Designing a nanobody against a germin-like protein

The starting design is a 112-residue nanobody that sits against strands and loops of its target, a germin-like protein from Solanum.

Target sequence: MLTTYRAQHSGISLVQIDYAPYGLNPPHTHPRGTEVLTVLEGTLYVGFVLSNPGPNMKNKLFTKILHPGDVFVFPIGLIHFQFNVGKTKAVAFLWT

Starting nanobody: EVQLVESGGGLVQAGGSLRLSCVASGIIDPDSMMAWYRQPPGNERDWVATILKDIKSYADSVKGRFTVSRDNAKNTLYLQMNSLEPEDTATYYCWDMSEDIWGQGTLVTVSS

In silico complex, binder last:
Amino acid sequence: MLTTYRAQHSGISLVQIDYAPYGLNPPHTHPRGTEVLTVLEGTLYVGFVLSNPGPNMKNKLFTKILHPGDVFVFPIGLIHFQFNVGKTKAVAFLWT
Amino acid sequence: EVQLVESGGGLVQAGGSLRLSCVASGIIDPDSMMAWYRQPPGNERDWVATILKDIKSYADSVKGRFTVSRDNAKNTLYLQMNSLEPEDTATYYCWDMSEDIWGQGTLVTVSS
């Protein structure tokens, strides 16, 4: 289950997301801009897909496991996800 | 070019079970996230279940009733659907994140 708390100022929004154990923010795109995620608690597996990097290559999946204090950037227009692969709650902030 | 083909849909009575299959026509990255979505008649496409390696996640509406699984040797994603309800009626779609491809869907109709 995801729980979302939202604050917004000057066109920048801040969202706190609580991820239950094995909680997923399903793959999605955000048309309005680049998103920055900061982990406060727990562990998140995150990533995005870059399409068609070359004629002999399939799409490229960029992923990382984030710990408290880690930051990850989701580029505008790319499919991305956040997945709590751990046994405990995870908490993150998402800036847009 | 990789294609996804769903099968196993059909008409079933409430309380029944179905197993959906999604077969890939080529090699799918075993580290790619794969998912099931569904589109009820006249409604938007909704997320159902996701699998990443052995880690699984489900929408609240299907937890305890549906199970997603993956057989990389057969390039096949499964959705076991138990205790089906009329509100599960939808076209079910398979999705692979790494290639951003969808199947054409398989219709599941659950009658009272």

All structures and binding effects here are computed, and it would take experiments to confirm them. Residues are numbered sequentially along each chain, without an antibody numbering scheme.

The binder's Met33 (CDR1), Trp47 (framework), and Thr50, Leu52 and Ile55 (CDR2) cover a largely hydrophobic target surface that includes Leu24, Pro27, Tyr45, Phe81 and Phe83. In CDR3, Trp95 and Met97 also meet target Pro27. Hydrogen bonds involving the backbone link binder Ile27, Ser57 and Ser98 to target Lys58, Tyr22 and Asn59, respectively. Each step mutates the working design, meaning the best so far.

1. Relative to the starting design, is the L52I+S98T variant a tighter or a looser binder? Result: Neither; predicted affinity is about the same. In CDR2, Ile52 keeps leucine's contacts with target Tyr45 and Phe83 and adds Phe81. In CDR3, Thr98 retains the backbone hydrogen bond to target Asn59 and also rests against that residue. These added contacts bring no clear benefit, and the starting design stays.

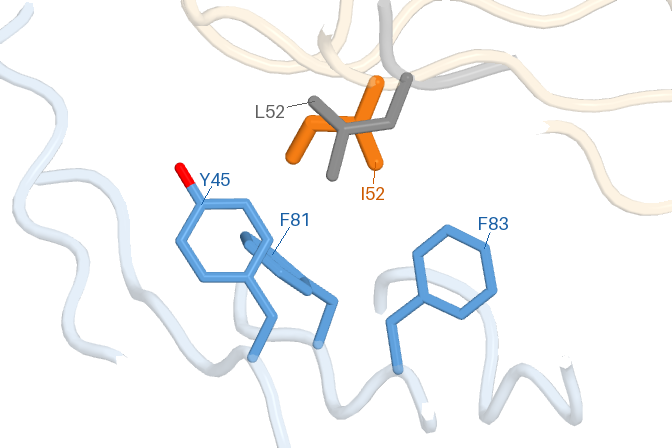
L52I is shown with the old side chain in gray, the new one in orange, and target Tyr45, Phe81 and Phe83 in blue. In every panel, a dashed line is a polar contact in that particular model; the text goes by what most predictions agree on, which may be fewer bonds.

2. Is T50S+S98T worse at binding than the working design? Result: No, it is predicted to be better. Losing a methyl group at CDR2 position 50 reduces contact with target Leu24 to a graze, while Thr98 again settles against target Asn59. Binder Leu52 gains target Phe81, and binder Met97 trades target Leu61 for Ile79. The smaller Ser50 may let the surfaces fit together differently, although neither mutation is tested alone. Both are carried forward.

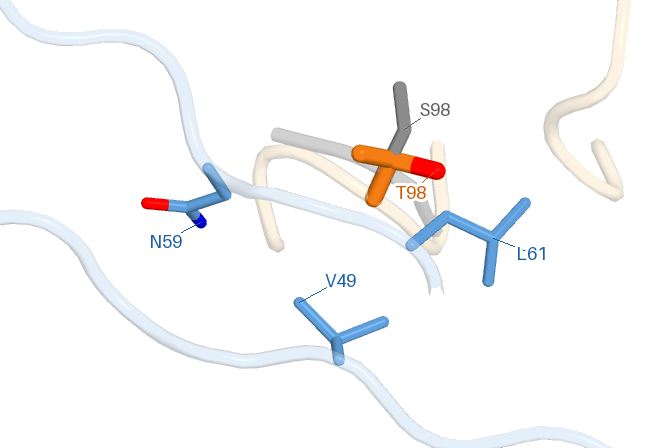
S98T is shown with target Val49, Asn59 and Leu61.

3. What consequence does S32R+L52M+S57T have for binding? Result: Predicted binding becomes much weaker. In the working design, Ser32 in CDR1 skims target Leu61, Leu52 lies among the target's aromatic rings, and Ser57 in CDR2 bonds to the backbone of target Tyr22. The variant cannot be placed reliably, so its contacts are unknown. A long, charged arginine or a branched threonine might crowd these sites. The working design stays.

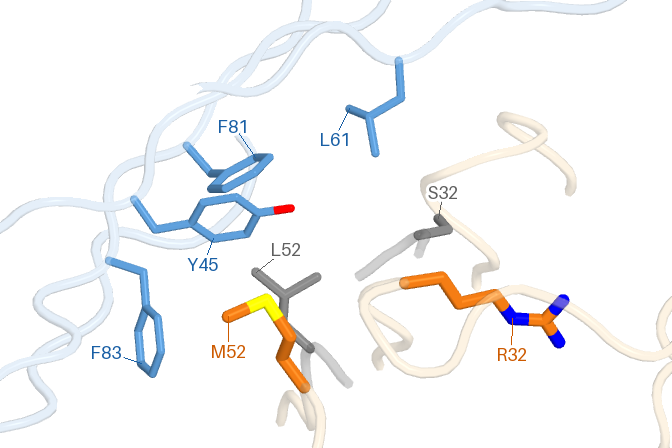
L52M and S32R are shown with target Tyr45, Leu61, Phe81 and Phe83.

4. Does S50K+K56R+W95R make a tighter or a looser binder? Result: Far looser, by prediction. Beforehand, binder Trp95 lies against target Pro27 and Ile79, while Ser50 and Lys56 in CDR2 make only glancing contact. No dependable arrangement emerges for the variant. New positive charges at 50 and 95 would face hydrophobic residues, a plausible penalty because burying a charge strips it of water. The mutations are dropped.

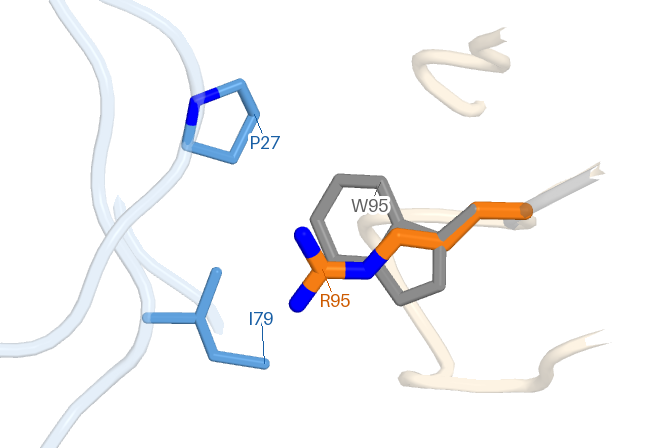
W95R is laid onto the earlier design's pose beside target Pro27 and Ile79.

5. Is S50N+S57N worse at binding than the working design? Result: Yes, it is computed to be far worse. Both binder serines sit near target Leu24, with Ser57 also meeting Phe83 and the Tyr22 backbone. Asparagine can form hydrogen bonds too, but its larger amide may not fit here. The variant's position is too uncertain to check this, and both serines stay.

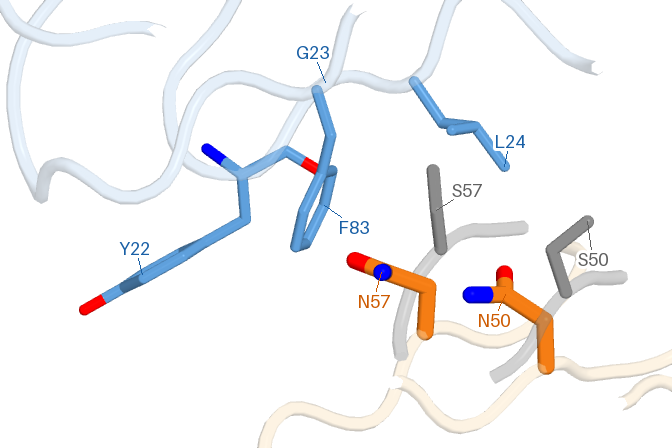
S57N and S50N are shown with target Tyr22, Gly23, Leu24 and Phe83.

6. What does I27V+E99P do to binding? Result: Binding is expected to become much weaker. Binder Ile27 in CDR1 has a backbone hydrogen bond to target Lys58, and Glu99 in CDR3 lies along target Lys58 and Asn59, bonding to the latter's backbone. The variant has no trustworthy placement. Proline lacks glutamate's polar group and restricts the backbone, so it could disturb CDR3, but valine's share is unknown. Neither is kept.

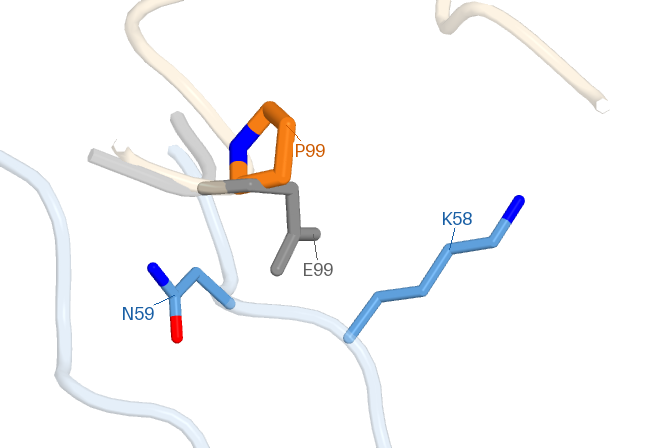
E99P is shown with target Lys58 and Asn59.

7. Relative to the working design, is I27P+L52I+M97L tighter or looser? Result: Neither; modelled affinity roughly matches. Binder Ile52 meets the same aromatic rings as leucine, and Leu97 preserves methionine's contacts with target Pro27, Val49, Ile79 and Phe81. Proline at binder position 27 loses the bond to target Lys58, and binder Asp100 leaves target Ile79. The hydrophobic sites appear to accept similar side chains, though gains and losses could be cancelling. The working design is unchanged.

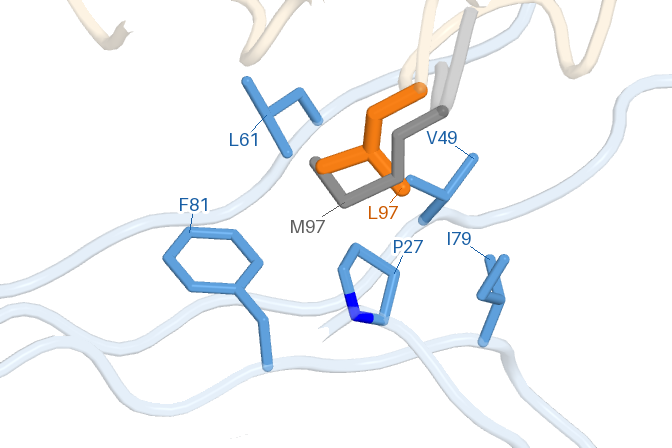
M97L is shown with target Pro27, Val49, Leu61, Ile79 and Phe81.

8. Does L52H+E99G bind worse than the working design? Result: Yes, predicted binding is worse. Binder His52 touches and hydrogen-bonds to target Tyr45 but gives up Phe81 and Phe83. Gly99 keeps only a faint contact with target Asn59, losing glutamate's hydrogen bond and its contact with Lys58. Binder Ile27 also loses its bond, while Met97 regains target Leu61. The new contacts apparently do not repay these losses, and the pair is set aside.

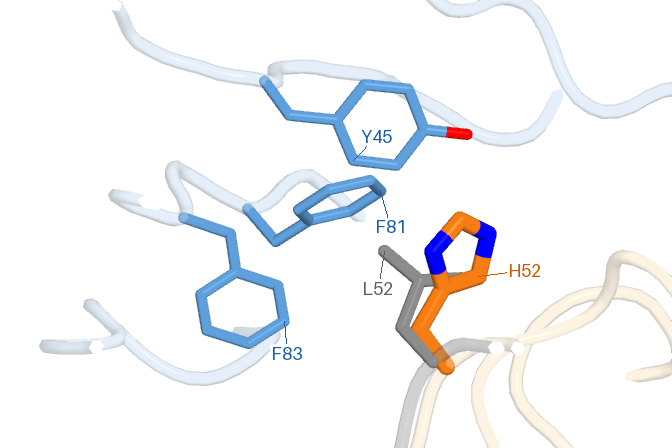
L52H is shown with target Tyr45, Phe81 and Phe83.

9. How does L52Y+W95S affect binding? Result: Computed binding becomes much weaker. Serine is too small to replace the broad ring that binder Trp95 sets against target Pro27 and Ile79, and tyrosine may overfill the aromatic site occupied by binder Leu52. Either could be responsible, since the variant's contacts cannot be established. Both are discarded.

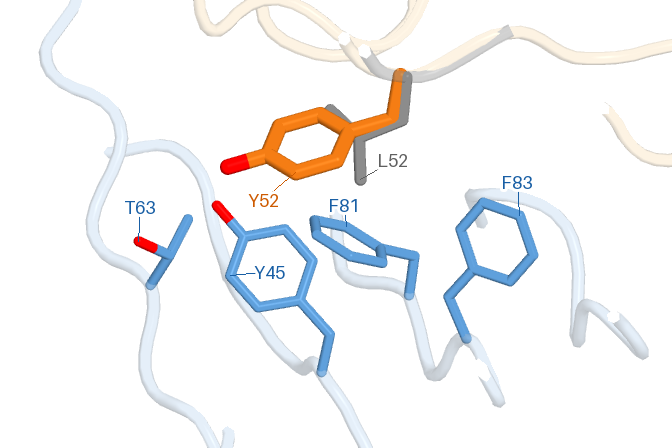
L52Y is laid onto the earlier design's pose beside target Tyr45, Thr63, Phe81 and Phe83.

10. Is the D31L+S50W+S57L variant a tighter or a looser binder? Result: It is predicted to be far looser. Asp31 in CDR1 only brushes target Leu61, while the two binder serines lie by target Leu24. The variant finds no convincing position. Although the surface is hydrophobic, tryptophan and leucine may need more room than it offers, and Leu57 has no hydroxyl for the backbone of target Tyr22. The working design stays.

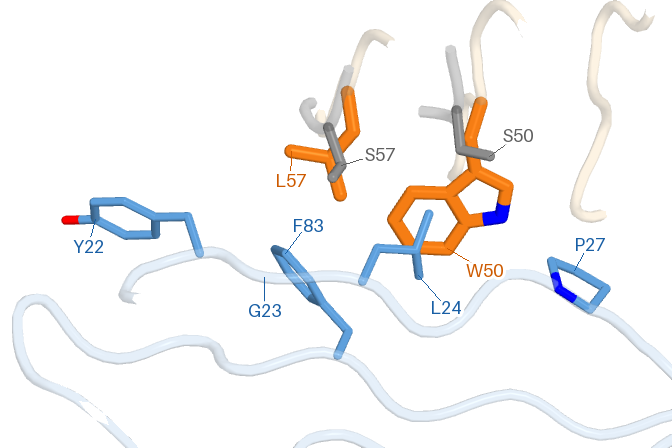
S57L and S50W are shown with target Tyr22, Gly23, Leu24, Pro27 and Phe83.

11. Is I27L+S57F+D100F worse at binding than the working design? Result: Yes, far worse in the prediction. Large rings replace binder Ser57, next to the target backbone, and CDR3's Asp100, next to target Ile79. Leucine replaces the isoleucine bonded to target Lys58. The new contacts are unresolved, but crowding at binder position 57 would agree with steps 3, 5 and 10. Nothing is carried forward.

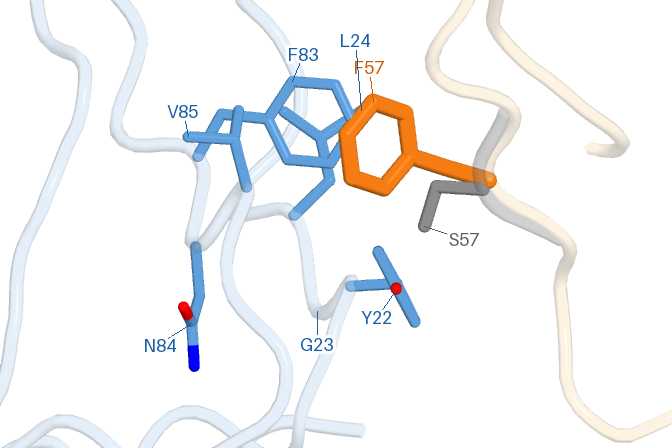
S57F is laid onto the earlier design's pose near target Tyr22, Leu24, Phe83 and Val85.

12. What consequence does S32Y+S50M+T98S have for binding? Result: Modelled binding becomes much weaker. Two small binder residues, lightly touching target Leu61 and Leu24, become bulky, and position 98 loses its methyl group beside target Asn59. How the variant sits is unclear. Since the starting design accommodates Ser98, added bulk at 32 or 50 seems the likelier cause. The mutations are dropped.

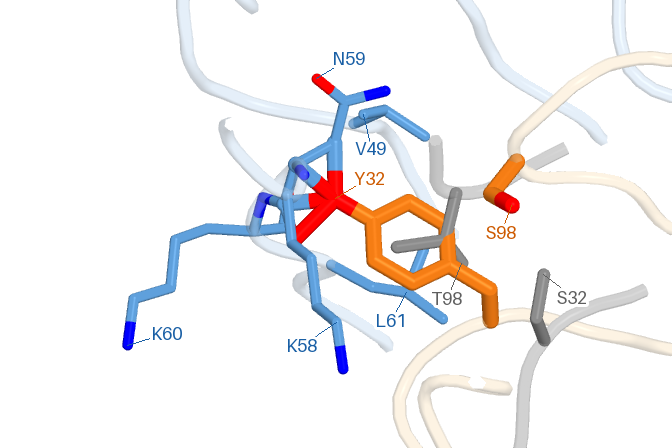
T98S and S32Y are shown with target Val49, Lys58, Asn59, Lys60 and Leu61.

13. Does D31F+S32N+I55H give a tighter or a looser binder? Result: Far looser, as computed. Binder positions 31 and 32 still just graze target Leu61, and His55 meets target Phe83 and Val85 as isoleucine does. Binder Ile27 loses its bond to target Lys58, but that also happens in step 7 with no net cost. The contacts do not explain so large a drop. The working design stays.

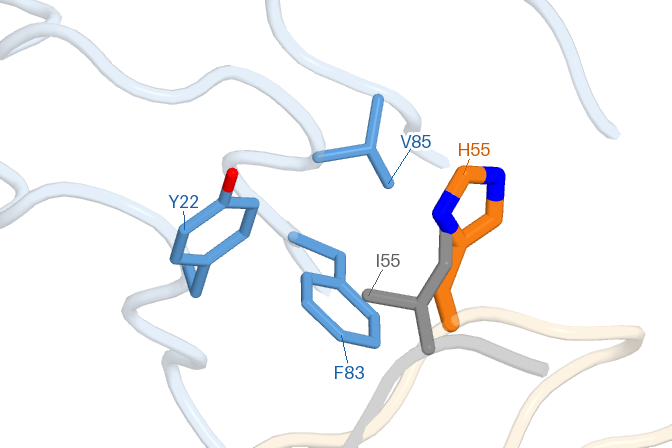
I55H is shown with target Tyr22, Phe83 and Val85.

14. Is I27P+I55Y worse at binding than the working design? Result: No, its predicted binding is better. In CDR2, Tyr55 keeps target Phe83 and Val85 and also reaches Tyr45. The binder's new Pro27 loses the bond to target Lys58 and makes no lasting contact. Wider coverage of the aromatic patch is a plausible reason for the gain, though proline might also help by stiffening CDR1. Both mutations join the working design.

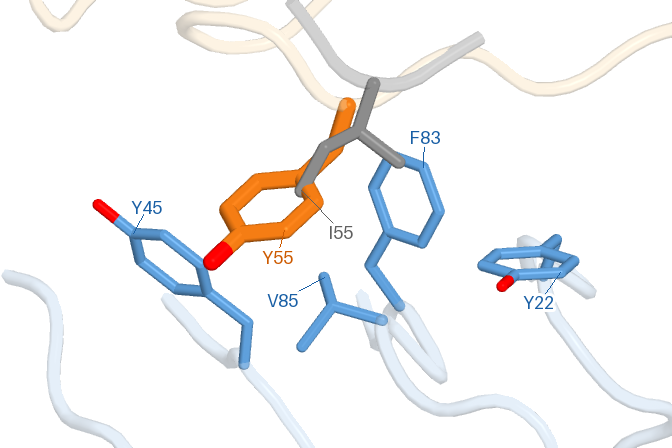
I55Y is shown with target Tyr22, Tyr45, Phe83 and Val85.

15. What does D29S+S32T+M97L do to binding? Result: Predicted binding becomes stronger. In CDR1, Ser29 gives up aspartate's slight contact with target Leu61, while Thr32 still skims it. Leu97 covers target Pro27, Val49, Ile79 and Phe81 as methionine does. Binder Thr98 gains target Leu61, and Asp100 loses target Ile79. The less flexible leucine may suit this hydrophobic site, but it is also part of the neutral step 7, so it cannot take the credit alone. All three are kept.

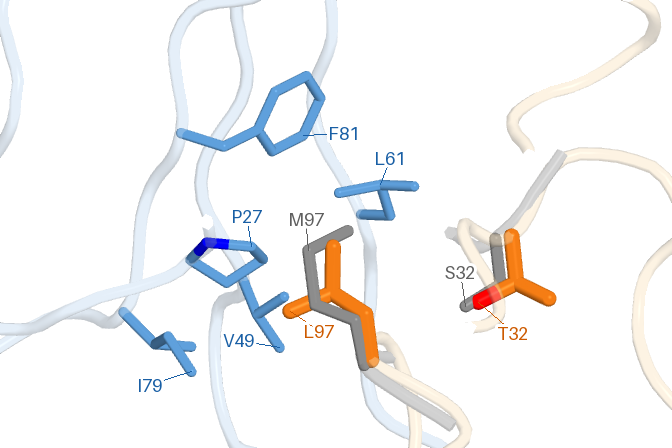
M97L and S32T are shown with target Pro27, Val49, Leu61, Ile79 and Phe81.

16. Relative to the working design, is Y55L+S57G tighter or looser? Result: It is expected to be far looser. Binder Leu55 touches the same target residues as tyrosine. Gly57, however, loses serine's hydrogen bonds, which by now reach the backbone of both target Tyr22 and Leu24, and hardly meets Leu24 or Phe83. Binder Leu52 also loses target Phe83. This points toward the missing serine, although losing the tyrosine ring may contribute. Neither mutation is kept.

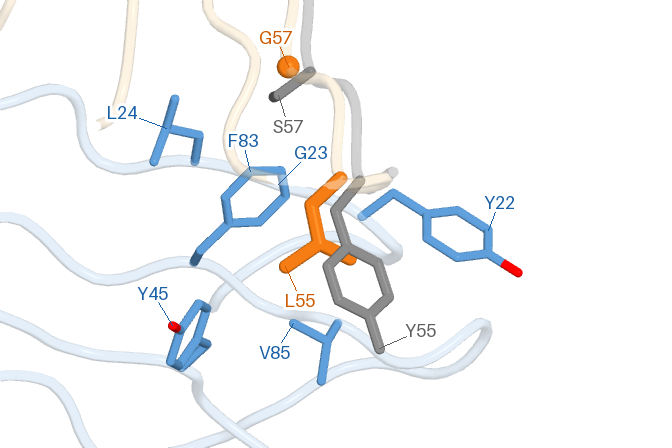
Y55L and S57G are shown with target Tyr22, Leu24, Tyr45, Phe83 and Val85.

The best design overall comes from step 15 and carries I27P+D29S+S32T+T50S+I55Y+M97L+S98T. It is predicted to bind far better than the starting design, and its interface is modelled with confidence.

Final nanobody: EVQLVESGGGLVQAGGSLRLSCVASGPISPDTMMAWYRQPPGNERDWVASILKDYKSYADSVKGRFTVSRDNAKNTLYLQMNSLEPEDTATYYCWDLTEDIWGQGTLVTVSS

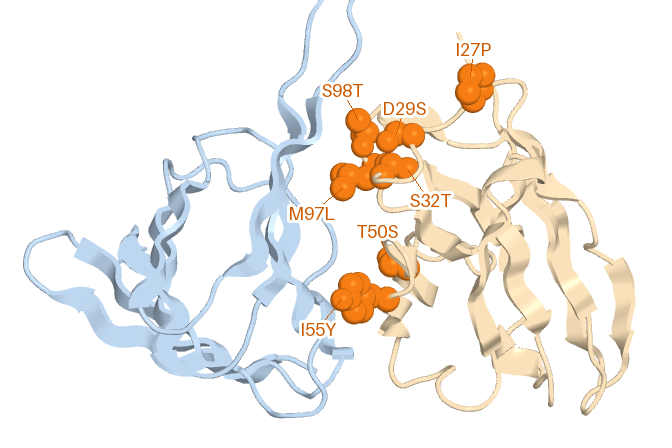
The whole final complex is shown with the target in pale blue, the binder in pale orange, and side chains that differ from the start as orange spheres.

Against this target, the predictions favor a hydrophobic binding face supported by hydrogen bonds to the target backbone. Binder Met33 and Trp47, never varied here, cover the area around target Leu24. Leucine or isoleucine at 52 and tyrosine at 55 suit the target's Tyr45, Phe81 and Phe83 patch. Trp95 and leucine or methionine at 97 cover target Pro27 and Ile79, while Thr98 and Glu99 hold target Asn59.

The predictions also favor small serines at binder positions 50 and 57, the first apparently leaving room for target Leu24 and the second bonding to the target backbone. The bond from binder position 27 to target Lys58 appears dispensable. The changes to avoid are large side chains at 31, 32 or 50, histidine at 52 or 55, and replacement of Ser57, Trp95 or Glu99. Each occurs only alongside other mutations, so their individual costs remain inferences.